# Nanobody mutations at the interface with a gene transfer agent family protein

The target is a gene transfer agent family protein from Hyphomicrobiales.

Target sequence: MSSSGEISFAWGDGEHAFRLAIGGLRELQDKCNAGPGQIYTRLGDGTWRVDDIRETLRIGLIGGGMKPTDAHVLVTRYVDGRPLAENISPAMAVLGAALIGVPDDKVGETEAGMTQTEADASSSRPITPAAP

Starting nanobody, numbered sequentially along the chain: EVQLVESGGGTVQPGGSLRLSCEVSGTTSIILQIGWDRQAPGKQRELVATIIGERFTHYADSVKGRFAISRDKDKNTVYLEMNNLKPEDTAVYYCDVQLLNLRGRSVERSWGQGTQVTVSS

Structure prediction before any mutation:
């Protein structure tokens, strides 16, 4: 079972961990000039601002352990260089994991989360008609 | 385990209409994105329409103005209203959902079994 609020999934060039602890949430709040709950609502209802997407992912990568310079490079490539809507879902996942919490204490602690073979496609999906 | 129940496919004449539906059940995960892909024989699977979050919609250029996607927030159901259907719309249509599984701490993607839409003269 990972740290509270951490989530990992395929994004950009591979599997990445994202985490927004309280310090990351405060930084996000400052960068977006809005509370994290408001940011989450805007991501869901289509009224998001650029930084609601971009900064959630960048700060989340750093909170998940990535060096800030590496997070900058990835966001530049996979957020700034692509249609922003491709990253609404990843941003919602990162912020949702942080705000809505871990679903449980002991109920699902069965497997300790080590064997996840399910792996699957990238969470960000191009919305242009170029890729299959 | 998530379950996707698709319905509404069938055969229709050019210019006709169909309404597809997909009900998502069997999961407490949060729907990040839900929509429809299609695959015609001999072609690659392509996005048709999707809703990201609750309201941000995106359509493939080939269906804009003819298809409308909508979501019933109370029923976890997504609909695709297909109007002015053309032979080129013939394909298997798949419900395609992306989920945030908070318990498993993962982002997951699932597809339905597909429903056939045939537009023939």
């Amino acid at each position: 079972m990972s740290s509270s609020g951490e989530i990992s999934f395929a994004w950009g060039d591979g599997e990445h961990a994202f985490r927004l602890a309280i310090g990351g949430l405060r930084e996000l709040q400052d960068k977006c000039n809005a509370g994290p709950g408001q940011i989450y609502t805007r991501l869901g209802d289509g009224t998001w601002r650029v930084d609601d997407i971009r900064e959630t992912l960048r700060i989340g990568l750093i909170g998940g352990g990535m060096k800030p310079t590496d997070a900058h490079v990835l966001v530049t490539r996979y957020v700034d260089g692509r249609p922003l809507a491709e990253n609404i879902s990843p941003a919602m996942a990162v912020l949702g994991a942080a705000l809505i919490g871990v679903p449980d204490d002991k109920v699902g602690e069965t497997e300790a989360g080590m064997t996840q073979t399910e792996a699957d496609a990238s969470s960000s999906r191009p919305i242009t008609p170029a890729a299959p | 385990e998530v379950q996707l129940v698709e319905s509404g496919g069938g055969t229709v004449q050019p210019g006709g209409s169909l309404r597809l539906s997909c009900e998502v059940s069997g999961t407490t995960s949060i729907i990040l994105q839900i929509g429809w892909d299609r695959q015609a024989p001999g072609k690659q699977r392509e996005l048709v329409a999707t809703i990201i979050g609750e309201r941000f919609t995106h359509y493939a250029d080939s269906v804009k103005g003819r298809f409308a996607i909508s979501r019933d927030k109370d029923k976890n159901t997504v609909y695709l209203e297909m109007n002015n259907l053309k032979p080129e719309d013939t394909a298997v249509y798949y419900c395609d959902v992306q989920l945030l599984n908070l318990r498993g701490r993962s982002v997951e993607r699932s597809w339905g079994q597909g429903t056939q839409v045939t537009v023939s003269s």

All structures and binding effects described here are computed predictions, not measurements.

## The CDR3 contacts

The first mutant carries L102→Q in the binder's CDR3 and is expected to reduce affinity sharply relative to the starting design. L102 rests against target I100, a nonpolar pairing that a polar amide would probably serve poorly. The mutant cannot be placed reliably on the target, so its contacts are unknown. The starting design remains the current lead.

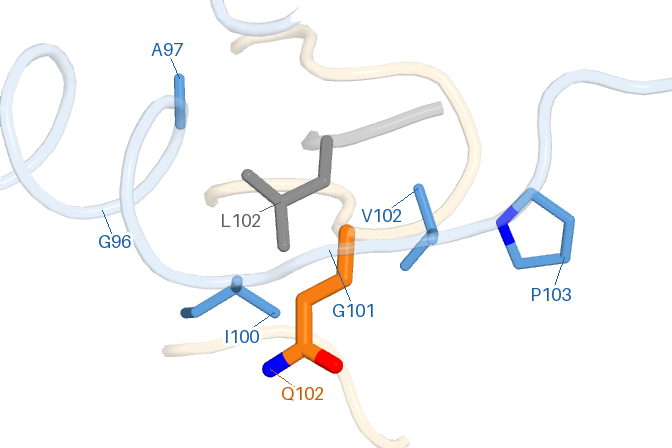
L102→Q, with the old side chain in gray, the new one in orange, and target residues including A97, I100 and V102 in blue. In every panel, a dashed line is a polar contact in that particular model; the text goes by what most predictions agree on, which may be fewer bonds.

Pairing L102→N with R105→P, also in CDR3, is expected to weaken binding greatly. In the current lead, R105 contacts target S4 and hydrogen-bonds to the backbone of target S3; the mutant yields no dependable pose. Asparagine again makes position 102 polar, while proline restricts the loop and removes a backbone NH, so either could be responsible.

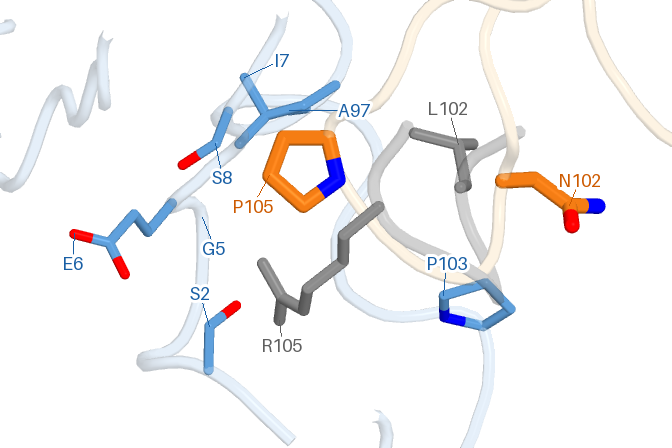
R105→P and L102→N, overlaid on the earlier pose, near target G5, E6, S8 and A97.

Q98→E, early in CDR3, leaves predicted affinity about the same and is not kept. Q98 hydrogen-bonds to target S89 and the backbone of target S123, whereas glutamate, in a shifted pose, only grazes S89. These bonds appear to be dispensable.

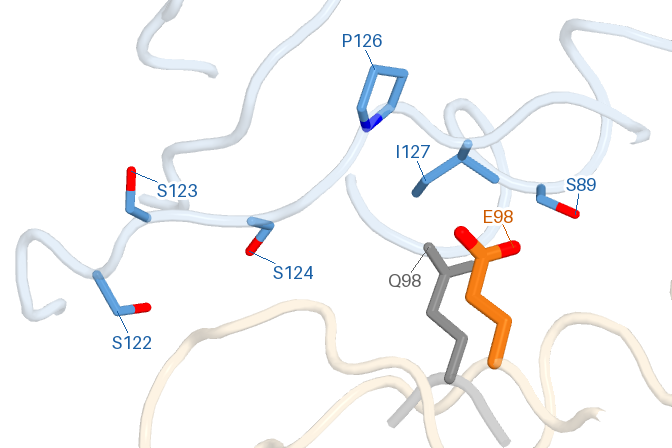
Q98→E with target S89, S123 and I127.

## CDR2 and the neighboring loops

Together, G53→H in CDR2 and V107→T in CDR3 bring a large expected loss of affinity. Binder G53 lightly touches target G44 and M92, and V107 sits against target F9. Histidine may be too bulky for the glycine site, and threonine may suit the aromatic ring less well than valine. Neither is tested alone, and the mutant's pose is too uncertain to interpret.

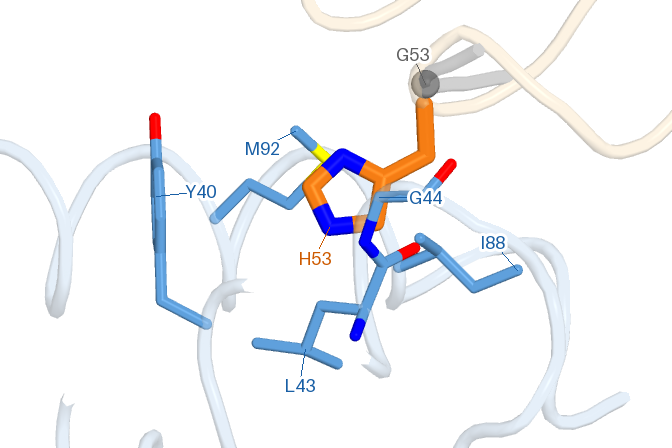
G53→H, overlaid on the earlier pose, among target Y40, L43, G44, I88 and M92.

The CDR2 mutation R55→N is expected to reduce affinity. Arginine lies against target D45; asparagine instead hydrogen-bonds to that residue's backbone as the pose shifts. The new bond seems a poor substitute for a long, positive side chain beside an acidic one.

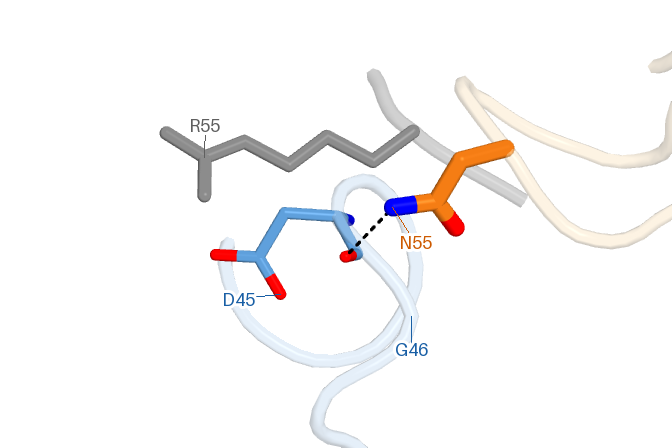
R55→N beside target D45 and G46.

Predicted affinity falls steeply with E54→G in CDR2 plus S106→N in CDR3. In the current lead, E54 leans on target G44 and shares a backbone hydrogen bond with it, while S106 only brushes target I7. Glycine may cost packing and loosen CDR2, but without a trustworthy mutant pose the cause stays open.

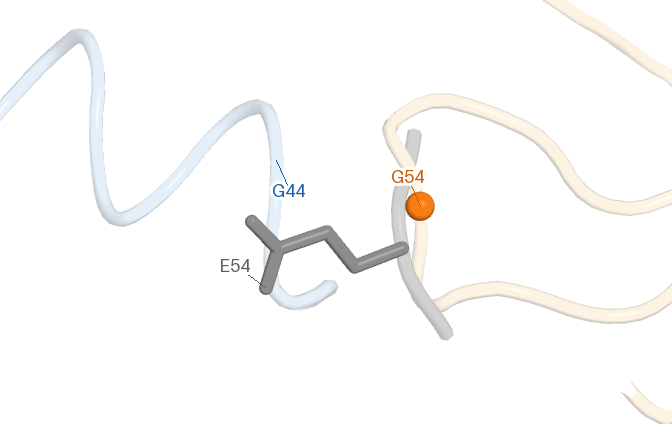
E54→G, overlaid on the earlier pose, beside target G44.

In CDR1, Q33→E is expected to make little difference to affinity. Glutamine makes marginal contact with target S89 and R125. Glutamate gains a hydrogen bond to S89, but the pose moves and binder Q98 loses its own bond to that serine, so the two changes may cancel. The mutation is not retained.

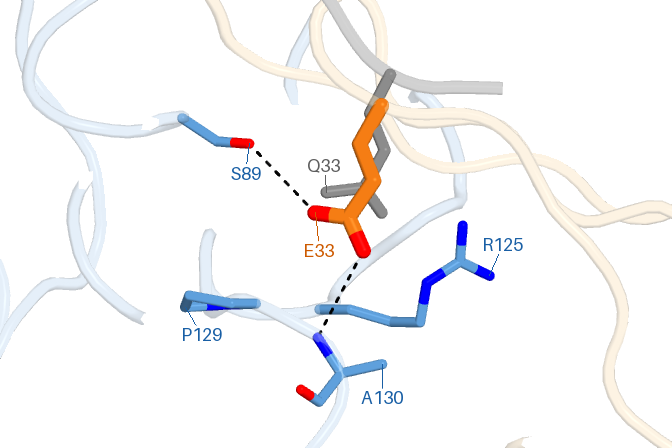
Q33→E with target S89, R125, P129 and A130.

A mutant combining I52→L in CDR2 with E108→R in CDR3 is expected to bind far more weakly. I52 contacts the helical target residues A85 and I88; leucine keeps I88 but trades A85 for target I127. The pose shifts, and binder Q98 loses its bond to target S89. Position 108 only skims target D120 with either charge. Altered branching at 52 is a plausible cause, though the charge reversal cannot be excluded.

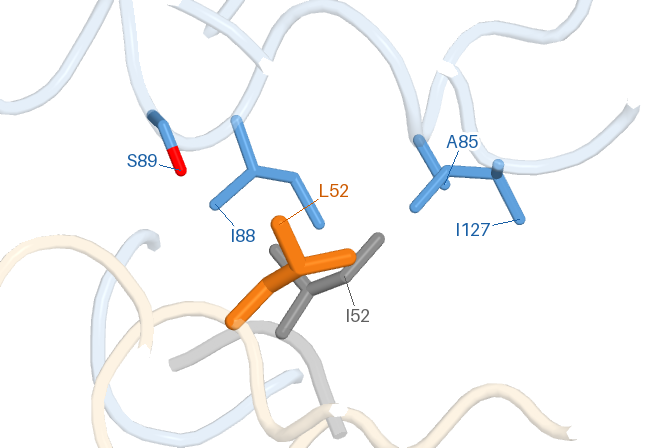
I52→L among target A85, I88, S89 and I127.

## Nonpolar contacts and the interface rim

L100→G in CDR3 is expected to reduce affinity severely. Leucine covers target A93 and G96, small helical residues that leave room for a large nonpolar partner, whereas glycine makes no lasting contact. In the shifted pose, binder I52, E54 and Q98 also lose interactions with target A85, G44 and S89, respectively. New contacts, including a backbone hydrogen bond between binder R105 and target S8, apparently do not compensate.

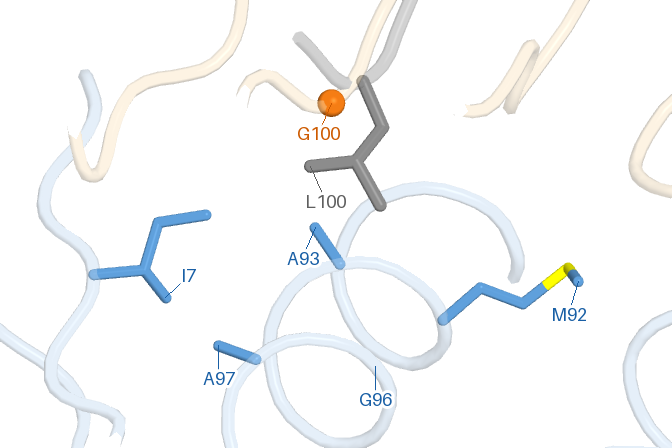
L100→G facing target I7, M92, A93, G96 and A97.

F56→W in CDR2 with S106→T in CDR3 is expected to enhance affinity, and this mutant becomes the current lead. Tryptophan keeps phenylalanine's contacts with target W48, A85 and I88 and also reaches G46. Where serine merely brushed target I7, threonine hydrogen-bonds to the backbone of target S8 and contacts T117. As the pose adjusts, binder R103 and R105 gain hydrogen bonds to the backbones of target P103 and S8, respectively, while I52 leaves target A85. The larger ring and a better-anchored CDR3 may both help, but their contributions cannot be separated.

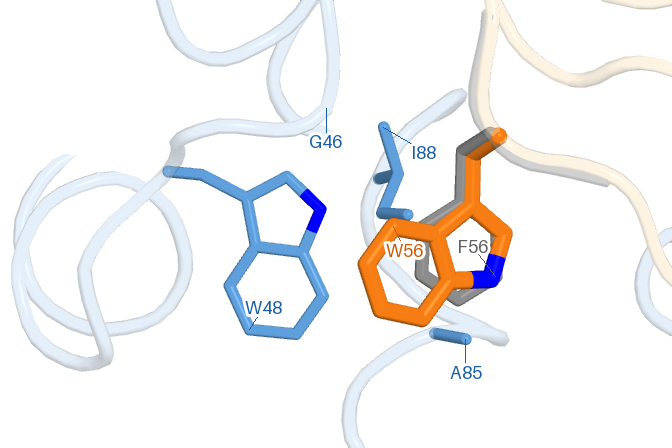
F56→W among target G46, W48, A85 and I88.

On this background, R55→K in CDR2 has essentially no predicted effect on affinity and is not carried forward. Despite a shift in pose, lysine rests against target D45 as arginine does. Taken with the asparagine result, this suggests that either long, basic residue serves.

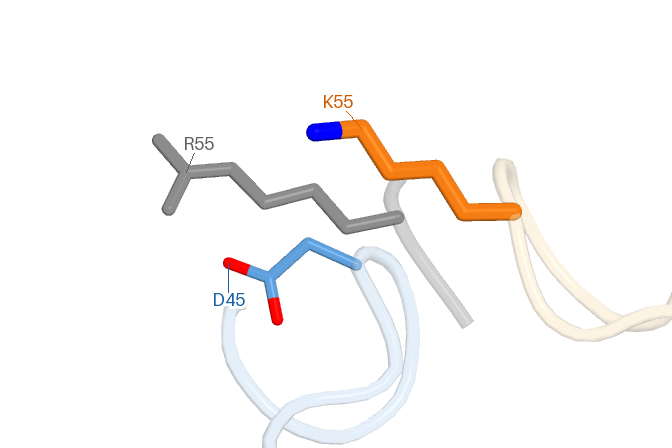
R55→K beside target D45.

A gain in affinity is expected from G104→K in CDR3, which joins W56 and T106 in the current lead. Neither glycine nor lysine holds a persistent contact with the target, so direct contacts do not explain the gain. The pose does shift, and an effect on loop shape or longer-range electrostatics is possible.

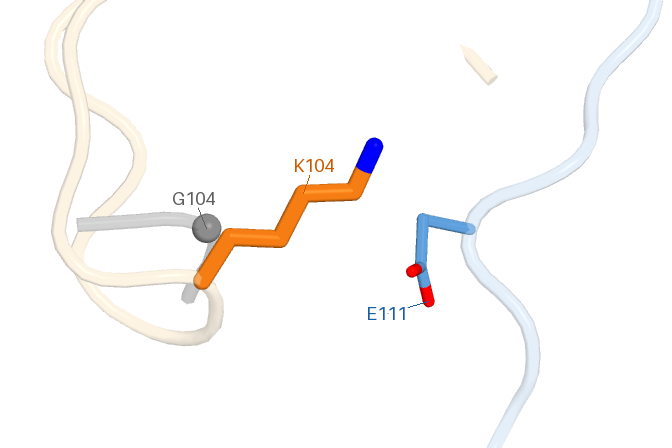
G104→K shown with target E111.

## Around target G44 and S89

Introducing S29→F in CDR1 alongside E54→G in CDR2 is expected to reduce affinity. Position 29 has no stable target partner before or after. G54 preserves the backbone hydrogen bond with target G44 but not the packing against it, and in the altered pose binder L102 loses contact with target A97. These losses may explain the result, although F29 could act indirectly.

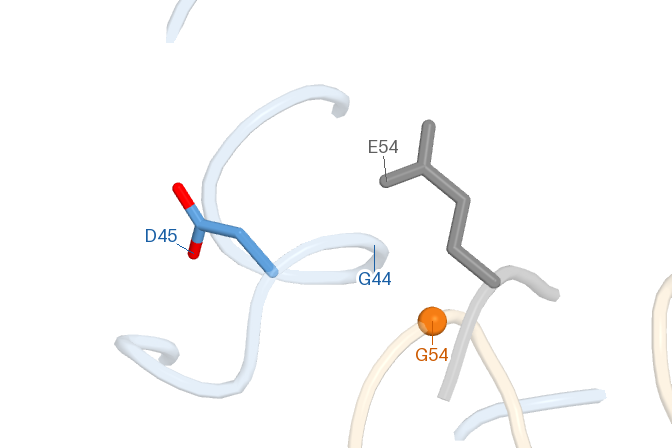
E54→G beside target G44 and D45.

On its own, E54→A lowers predicted affinity. The pose shifts, and alanine, like glycine, keeps the backbone bond to target G44 while giving up the packing. The glutamate side chain thus seems to contribute, whether through its length or its charge.

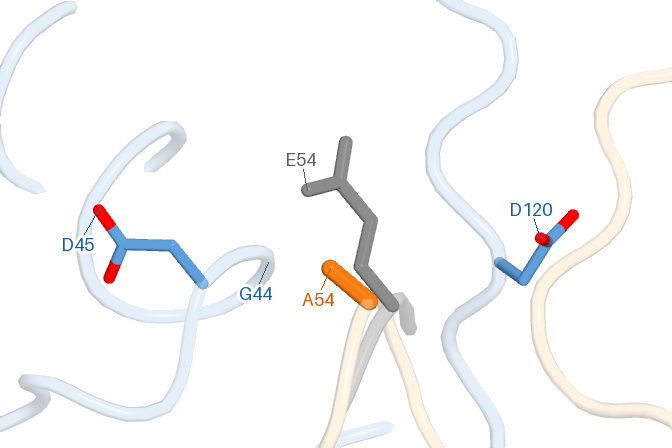
E54→A, with the old binder overlaid on the new pose, near target G44, D45 and D120.

Applied to the current lead, Q33→E in CDR1 leaves expected affinity roughly unchanged and is not adopted. Here glutamine already hydrogen-bonds to target S89, and glutamate does the same, which probably makes them interchangeable. The pose moves and binder R109 comes to lie against target R125, without evident benefit.

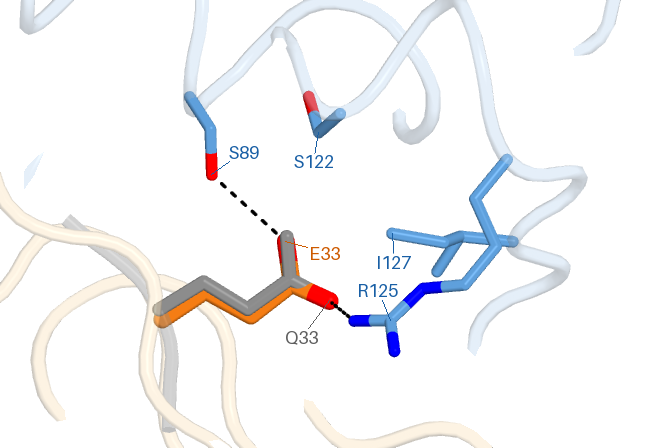
Q33→E with target S89, S122, R125 and I127.

## The interface as a whole

The best design carries F56→W, G104→K and S106→T. Its interface is modelled with confidence, and it is expected to bind far more strongly than the starting nanobody.

Final sequence: EVQLVESGGGTVQPGGSLRLSCEVSGTTSIILQIGWDRQAPGKQRELVATIIGERWTHYADSVKGRFAISRDKDKNTVYLEMNNLKPEDTAVYYCDVQLLNLRKRTVERSWGQGTQVTVSS

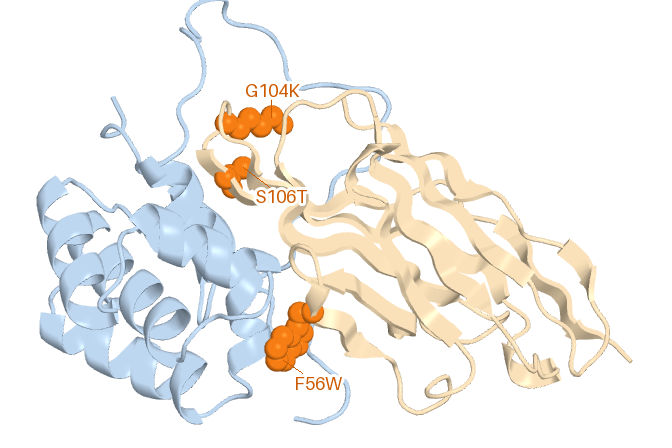
The final complex, with the target in pale blue, the binder in pale orange, and the side chains that differ from the start as orange spheres.

The predictions favor a binder that covers the target's helical surface with sizeable nonpolar side chains. Binder L32 meets target M92 and A93, I52 meets I88, and L100 meets A93 and G96. An aromatic residue at binder position 56 spans target W48, A85 and I88. Binder L102 extends the nonpolar surface to target A97, I100 and V102, and V107 to F9.

Around this core, the models favor polar anchors. Binder R105 and T106 hydrogen-bond to the backbone of target S8, R103 forms a salt bridge with target D105, and E54 engages target G44. Binder position 55 accepts arginine or lysine, positions 33 and 98 accept glutamine or glutamate, and lysine is preferred to glycine at 104.

The predictions argue against removing the side chain of binder L100, making position 102 polar, trimming E54, or placing asparagine at 55. L52, H53, P105, N106, T107 and R108 also warrant caution in the binder, although each appears only in a double mutant.